# Mutations in a minibinder against a DUF4476 domain-containing protein

The starting design was a 79-residue minibinder modelled against a DUF4476 domain-containing protein from Porphyromonas macacae. All structures and binding outcomes described here were computed, and none was measured in an assay.

Target sequence: MKRIILLCTLVVSAAVHLGAQNRISGLSVFSNRQPIIVFINDVQVCEPTLSCFIANLENDSYRVRVMALSSGRNGMFSPVFESFVFYSGFGVKQIDVTPYIPHENIPNPPYEPPYPPNRGGGYDTGWQNSRGYRLQPMPAETYANLKNKIAECTFESDYERAFDLMVPAYGITASQFRELLSMPSFDDRRKVIARHLVPQIIDIENCNLSKVCDFSSTEKEIHKQLKAELESRKNRNR

Starting binder sequence: MIVEYKNIRLEVEPIEDDPNKVKVIAYTLDEDGNVLSSKEMEVEDNPELSEYKDDGELSLAFRVDIDGISIVFQAKLEE

Co-folded model of the target and the binder:
Amino acid sequence: MKRIILLCTLVVSAAVHLGAQNRISGLSVFSNRQPIIVFINDVQVCEPTLSCFIANLENDSYRVRVMALSSGRNGMFSPVFESFVFYSGFGVKQIDVTPYIPHENIPNPPYEPPYPPNRGGGYDTGWQNSRGYRLQPMPAETYANLKNKIAECTFESDYERAFDLMVPAYGITASQFRELLSMPSFDDRRKVIARHLVPQIIDIENCNLSKVCDFSSTEKEIHKQLKAELESRKNRNR
Amino acid sequence: MIVEYKNIRLEVEPIEDDPNKVKVIAYTLDEDGNVLSSKEMEVEDNPELSEYKDDGELSLAFRVDIDGISIVFQAKLEE
Repeated sequence: MKRIILLCTLVVSAAVHLGAQNRISGLSVFSNRQPIIVFINDVQVCEPTLSCFIANLENDSYRVRVMALSSGRNGMFSPVFESFVFYSGFGVKQIDVTPYIPHENIPNPPYEPPYPPNRGGGYDTGWQNSRGYRLQPMPAETYANLKNKIAECTFESDYERAFDLMVPAYGITASQFRELLSMPSFDDRRKVIARHLVPQIIDIENCNLSKVCDFSSTEKEIHKQLKAELESRKNRNR
Repeated sequence: MIVEYKNIRLEVEPIEDDPNKVKVIAYTLDEDGNVLSSKEMEVEDNPELSEYKDDGELSLAFRVDIDGISIVFQAKLEE
């Protein structure tokens, strides 16, 4: 006779109650707006739901792919998140995909307005960036989390991981870009930030790099990227 | 076995006569951890779910859908 062994067990002690963050282990993938479908290692693990918890996961990296119900097209699910996610085997790792869900699932209109005049309130940019995204202002909490992650980075690979989870349709302001560039101590980290974030700058013509970089060659390189991105946007949005 | 996530607690027990099912008592909790409601159910394994791990080991995978939350968990057959 075969006996089923349940693997979803957390050891919880009295000491853990005083300092514990979580009593169970797994991945939490959730949305506060639209229903989602979650895939782990290409296997669909749920029907449409707002919150999916995958318990009993071992220490490993998992390919997490998420599709969300489009509000603009009845019954259509669209991909909103895909990344390899490292799970330590302990605690609950939370993946909030709400910021990745577009507010509209409609192609850009033929009219292309100038850069948005409002960097904190509205998000009618009208522009697609070089990666094909019509940028929306990053929510303040999301930006604060990104800034905190960048502050914790030490190696170039840390920056790469911080950007892997960034919503492609969320943009930052030129002022926010400057703030993030000013955080690292070394220009090689600033180059990593620029490589990932230049396409995400909403008001890109407002970028000011004075006194940010250690070397003029780094500043020139980033200016070249800014010019190339602006030209790409003009060509794509013609 | 106990699985807790958000305001849901699952108490999972094997069913001796059916190795492909588990008995689940699902509790909905308040902010203080007090039980607001409970529901007992039998949950059958879902073969499609057992493939989300790439280890090739025979595992039974179960999903409980309650209060807009999907909770997926595994169990292994033991010799």

The binder's sixth strand paired with a target strand, with binder S70 and V72 forming backbone hydrogen bonds to target S51, F53 and A55. Binder V3, Y5 and I71 gathered around target F53, while binder L49 and R63 rested on target V45 and C46, respectively. Each subsequent design carried mutations in the binder and was compared with the baseline, the best design up to that point.

## L77V

L77, in the binder's terminal loop, only grazed target R3. With valine there, predicted affinity was essentially unchanged. V77 and binder P19 both met target K2, to no apparent benefit, and the starting design remained the baseline.

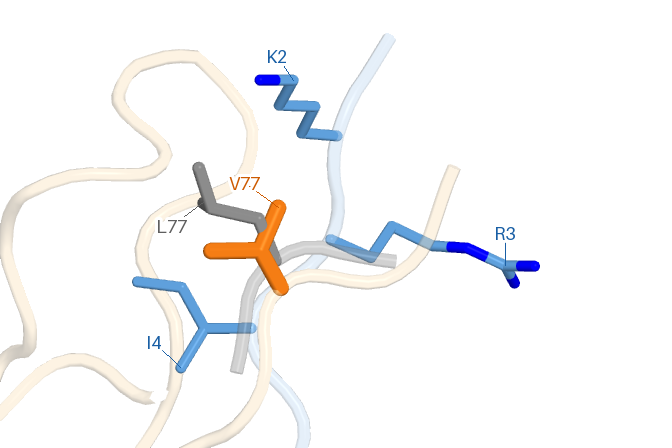
L77V beside target K2, R3 and I4, with the old side chain gray, the new one orange and target residues blue. Throughout, dashed lines are the polar contacts of just the one model drawn; the discussion ignores those that don't recur across predictions.

## V3W + R63K

V3, in the first strand, lay against target F53, and R63, in the fifth, against target C46. This design was predicted to bind much more weakly. No reliable pose emerged. Tryptophan may have crowded the space beside target F53, although the lysine could also have contributed.

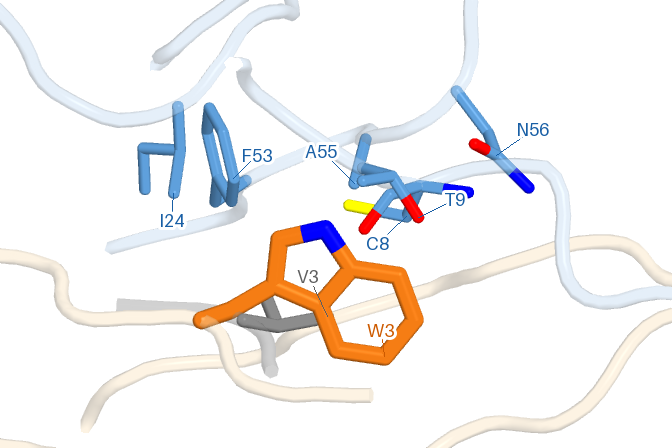
V3W near target I24, F53 and A55, overlaid on the baseline pose.

## Y5F + P19D

Y5, in the first strand, hydrogen-bonded to target S28 and S51 and leaned on target S28 and F53; loop residue P19 had no lasting contact. Predicted binding stayed about level, and neither mutation was kept. F5 retained the packing without the hydrogen bonds, and D19 reached target K2. The ring may therefore have mattered more than its hydroxyl, though new contacts elsewhere could have masked a loss.

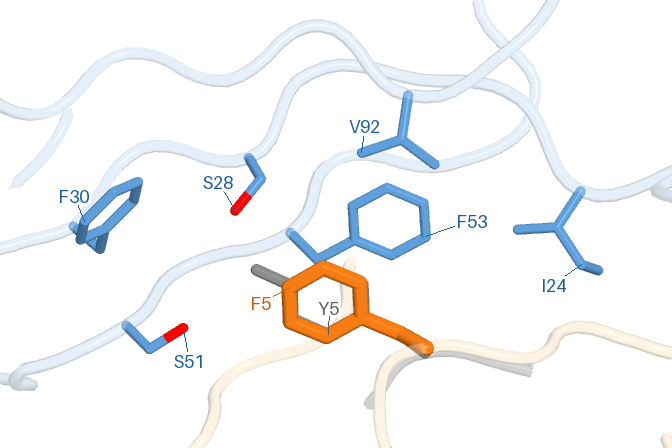
Y5F among target S28, F30, S51 and F53.

## V3E + K53R

V3 touched target F53, while the binder's helical K53 merely brushed target E58. Predicted affinity was lower, and the complex could not be placed with confidence. A carboxylate against an aromatic face was a plausible cause, but it was not separated from the arginine.

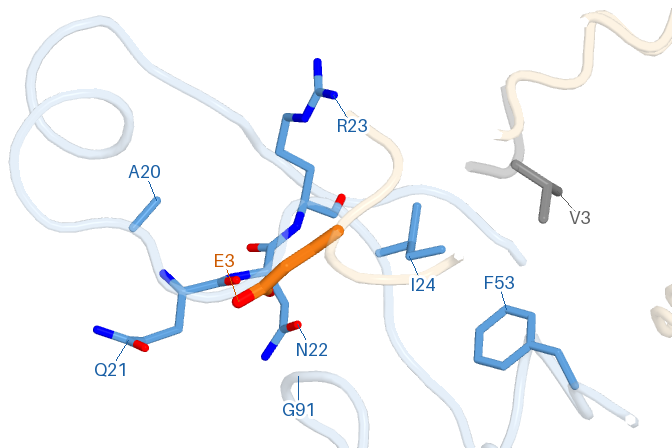
V3E near target R23, I24 and F53, overlaid on the baseline pose.

## K53A + R63E

Binder K53 lay at the fringe of target E58, and R63 contacted target C46. The pair gave weaker predicted binding and no dependable pose. Both mutations removed positive charge, and E63 may have been repelled by nearby target E47.

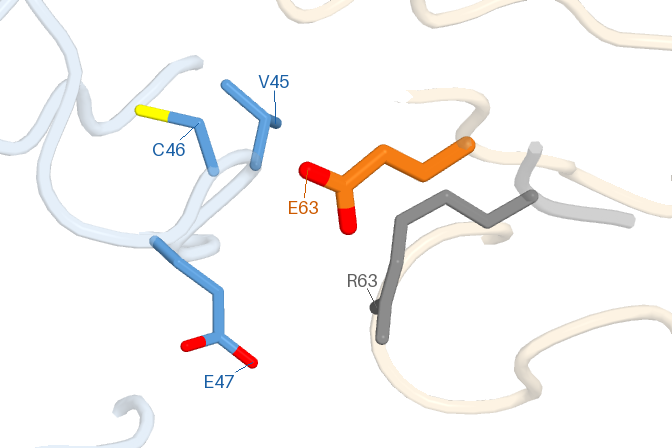
R63E beside target V45, C46 and E47.

## R63E + G68S

R63 rested on target C46, and loop residue G68 made backbone hydrogen bonds to target T49 and L50. Predicted affinity was far lower, with the binding geometry unresolved. The recurrence of R63E in a weaker design cast suspicion on that charge reversal, without clearing the serine.

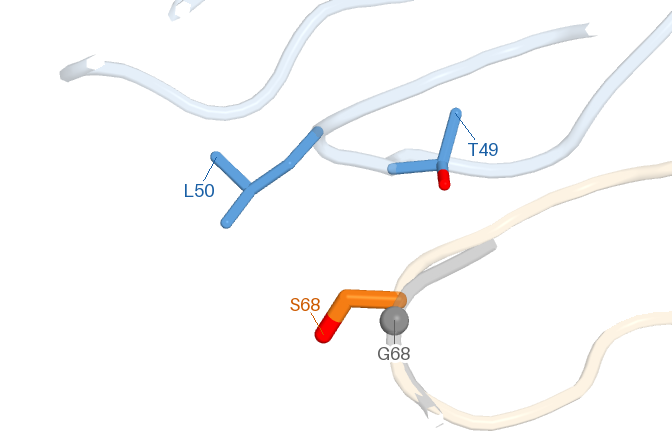
G68S beside target T49 and L50.

## Y5L + L77A

Y5 engaged target S28, S51 and F53, whereas L77 scarcely reached target R3. The design was predicted to bind more weakly and had no convincing pose. Since phenylalanine at position 5 and valine at 77 had been tolerated, loss of the aromatic ring seemed the likelier cause.

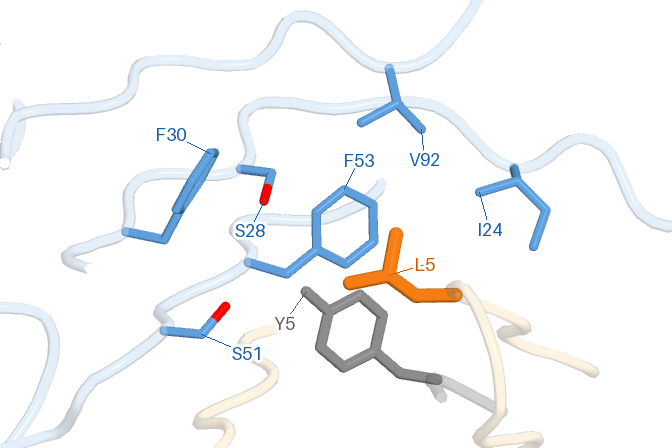
Y5L among target S28, F30, S51 and F53.

## E57D

E57 sat in a binder loop without steady contact with the target. Shortening it gave stronger predicted binding, and this design became the baseline. D57 also stayed clear of the target, but binder K53 gained a salt bridge to target E58. The shorter acid may have acted indirectly, by adjusting the loop after the helix.

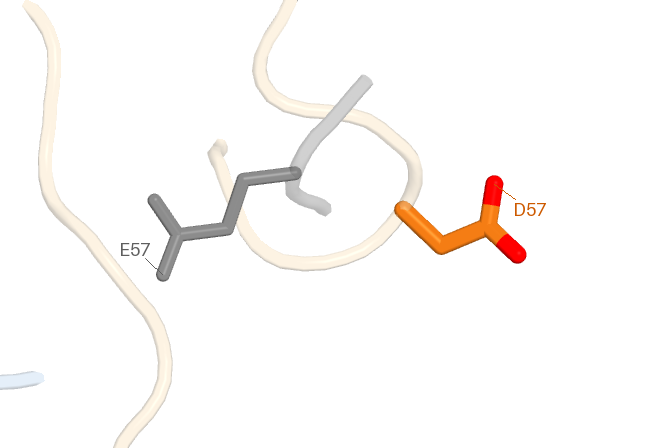
E57D, with the old binder overlaid on the new pose and no target residue close enough to draw.

## M1E + Y52R

In the new baseline, M1 lightly touched target T9 and N56. Helical Y52 covered target I40, V43, V45, I54 and L57, and made a backbone hydrogen bond with target N41. Predicted binding was much weaker, and no trustworthy pose was found. Placing a charge on this hydrophobic patch probably cost more than altering the peripheral methionine.

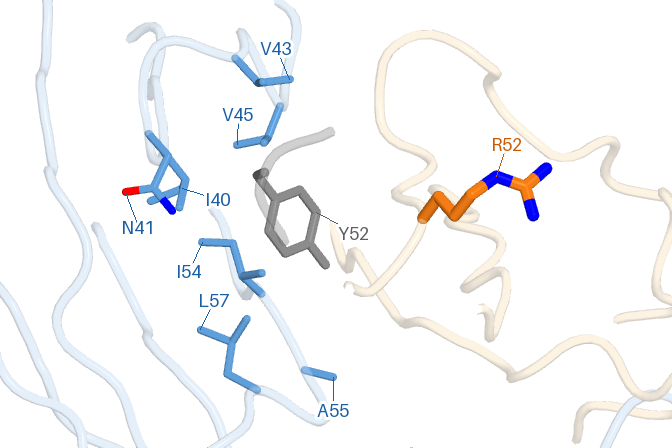
Y52R near target I40, V43, V45, I54 and L57, overlaid on the baseline pose.

## K6L + L77M

Loop residue K6 hydrogen-bonded to target S51, and L77 now lay against target K2 and I4. Predicted affinity was lower for the double mutant. L6 hardly reached target S51, and M77 kept only target K2. Either loss could have been responsible, since leucine cannot form a side-chain hydrogen bond and methionine covered less of the target.

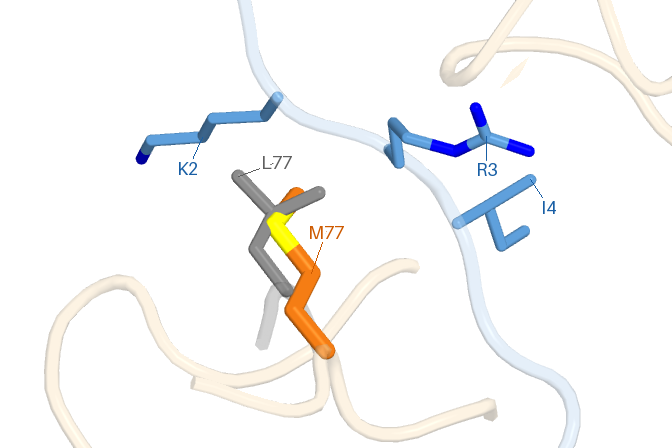
L77M beside target K2, R3 and I4.

## V12W + G68D

V12, in the second strand, made no persistent target contact; G68 had a backbone hydrogen bond to target T49. The design was predicted to bind much more tightly and became the baseline. In a shifted pose, D68 kept that bond, added backbone bonds to target L50 and S51, and packed against target L50. Binder V3 gained contact with target F53 and A55, while Y5 exchanged its hydrogen bond to target S51 for packing. Extended strand pairing offered an explanation, but W12, though away from the target, might have helped through the fold.

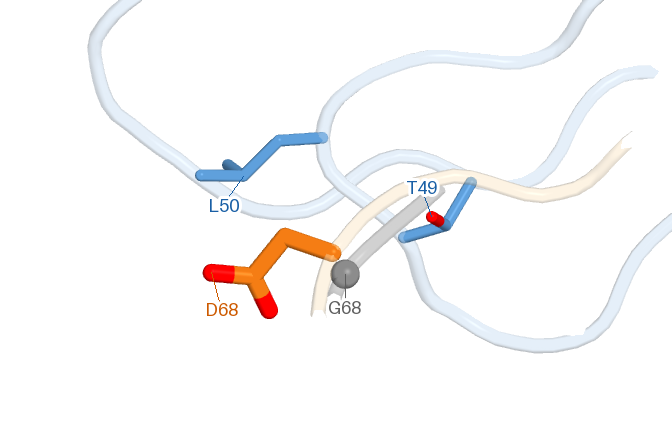
G68D beside target T49 and L50, with the old binder overlaid on the new pose.

## S70A

S70, in the pairing strand, touched target T49 and formed backbone bonds with target S51 and F53. Alanine alone made predicted binding far weaker and left the pose uncertain. Because alanine can make the same backbone bonds, the listed pairing did not explain the loss; the hydroxyl may have supported the local geometry.

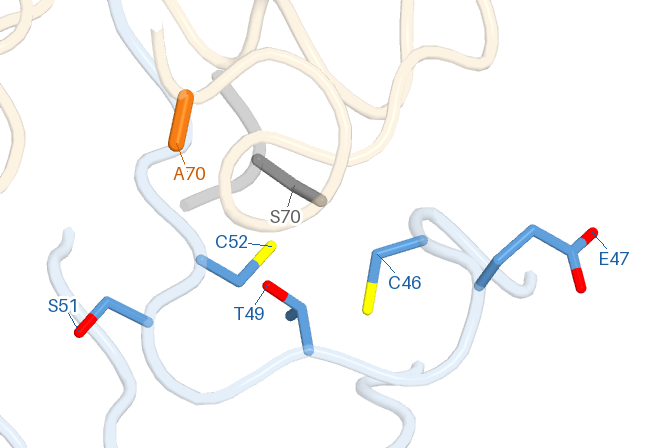
S70A near target T49, S51 and C52, overlaid on the baseline pose.

## K53F

Binder K53 formed the salt bridge with target E58. With phenylalanine, predicted affinity was lower. The new ring met target L57, but the pose moved, and binder Y52 lost target V45, I54 and its hydrogen bond to target N41. The adjacent rings may have competed for one patch, leaving the lost salt bridge uncompensated.

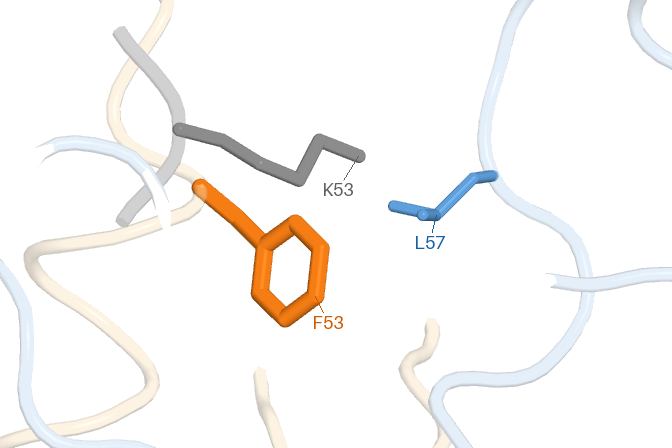
K53F beside target L57, with the old binder overlaid on the new pose.

## E4M

E4, in the first strand, lay against target I24. Predicted binding was about the same with methionine, and the baseline stood. M4 held the same contact in a shifted pose, suggesting that the side chain's length mattered more than its charge.

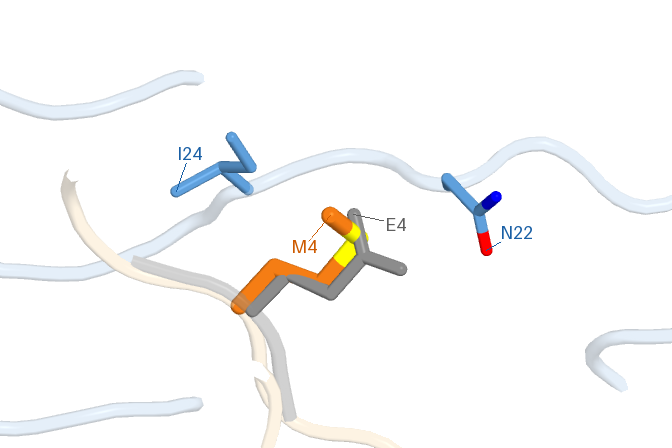
E4M near target N22 and I24, with the old binder overlaid on the new pose.

## K6E + Y52F

K6 now packed against target S51, and Y52 spanned the hydrophobic patch around target I40. This combination was predicted to bind more weakly. The pose shifted, yet F52 preserved all of the tyrosine's contacts, whereas E6 only skimmed target S51. This pointed tentatively to the loss of lysine.

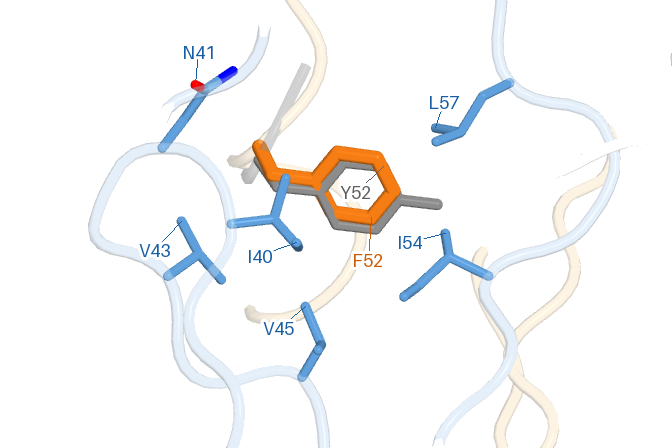
Y52F near target I40, V43, V45, I54 and L57, with the old binder overlaid on the new pose.

## Y52L + K53F

Binder Y52 covered the hydrophobic patch, and its neighbour K53 paired with target E58. Predicted affinity was higher, and both mutations entered the baseline. In the shifted pose, L52 touched only target I40, while binder F53 spread over target I54, N56 and L57, and binder Q74 gained target N56. As K53F alone had been unfavorable, the smaller leucine probably made room for the ring, although Y52L was never tried by itself.

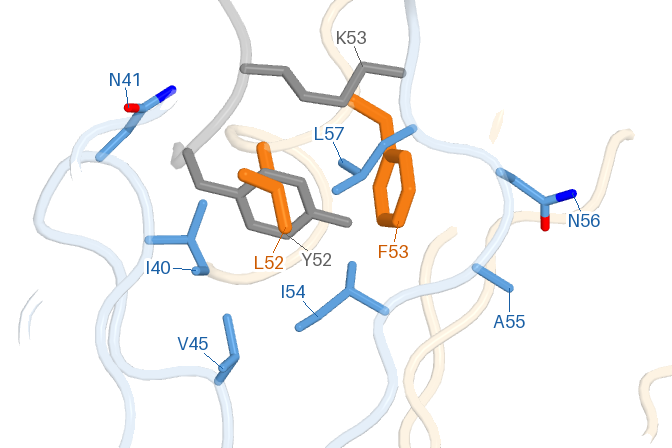
Y52L + K53F among target I40, V45, I54, N56 and L57.

## E4G + L52F

E4 contacted target I24, and L52 target I40. Predicted binding was much weaker. G4 barely reached target I24 and F53; F52 touched target I40, N41, V43, L57 and Y62, but the pose moved and binder S70 lost target C52. Glycine may have loosened the first strand, or two adjacent rings may again have conflicted.

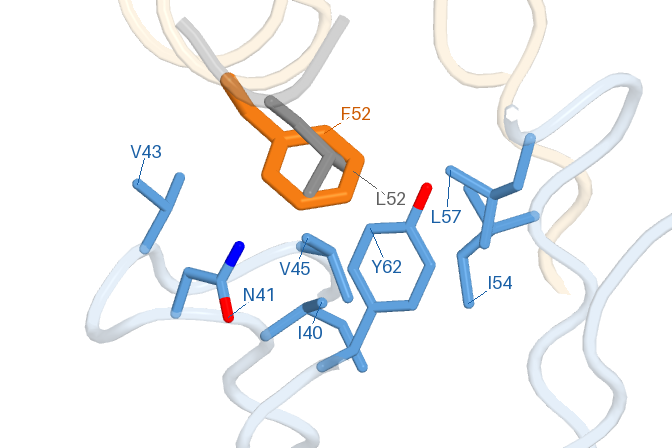
L52F among target I40, N41, V43, L57 and Y62.

## The final design and the target's preferences

The best design was the baseline reached with Y52L + K53F, which also carried V12W, E57D and G68D. It had a confidently modelled interface and was predicted to bind much more tightly than the starting design.

Final binder sequence: MIVEYKNIRLEWEPIEDDPNKVKVIAYTLDEDGNVLSSKEMEVEDNPELSELFDDGDLSLAFRVDIDDISIVFQAKLEE

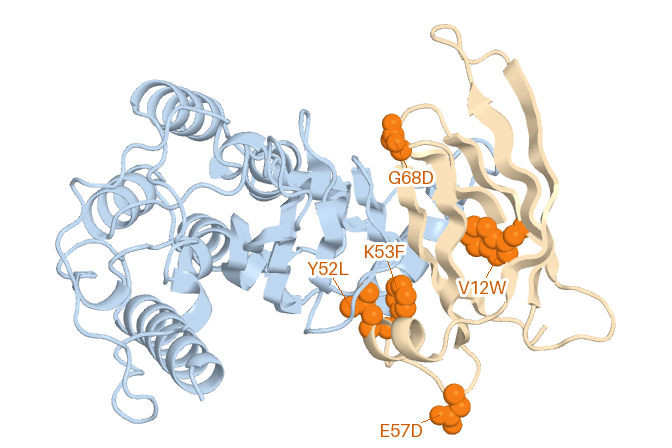
The final complex, with the target pale blue, the binder pale orange and the mutated side chains as orange spheres.

The predictions favored backbone pairing of binder positions 68 to 74 along target T49 to N56, with serine at 70 and aspartate at 68, the latter tested only alongside W12. Around target F53, they favored compact hydrophobic residues at binder positions 3 and 71 and an aromatic ring at 5. The patch around target I40, I54 and L57 was best served by leucine at binder 52 followed by phenylalanine at 53. Away from the interface, aspartate was preferred to glutamate at 57.

The clearest changes to avoid were alanine at binder 70 and phenylalanine at 53 next to tyrosine at 52. On the less certain evidence of paired mutations, the predictions also favored keeping binder K6 and R63, and avoiding bulk or charge at 3, glycine at 4 and charge at 52.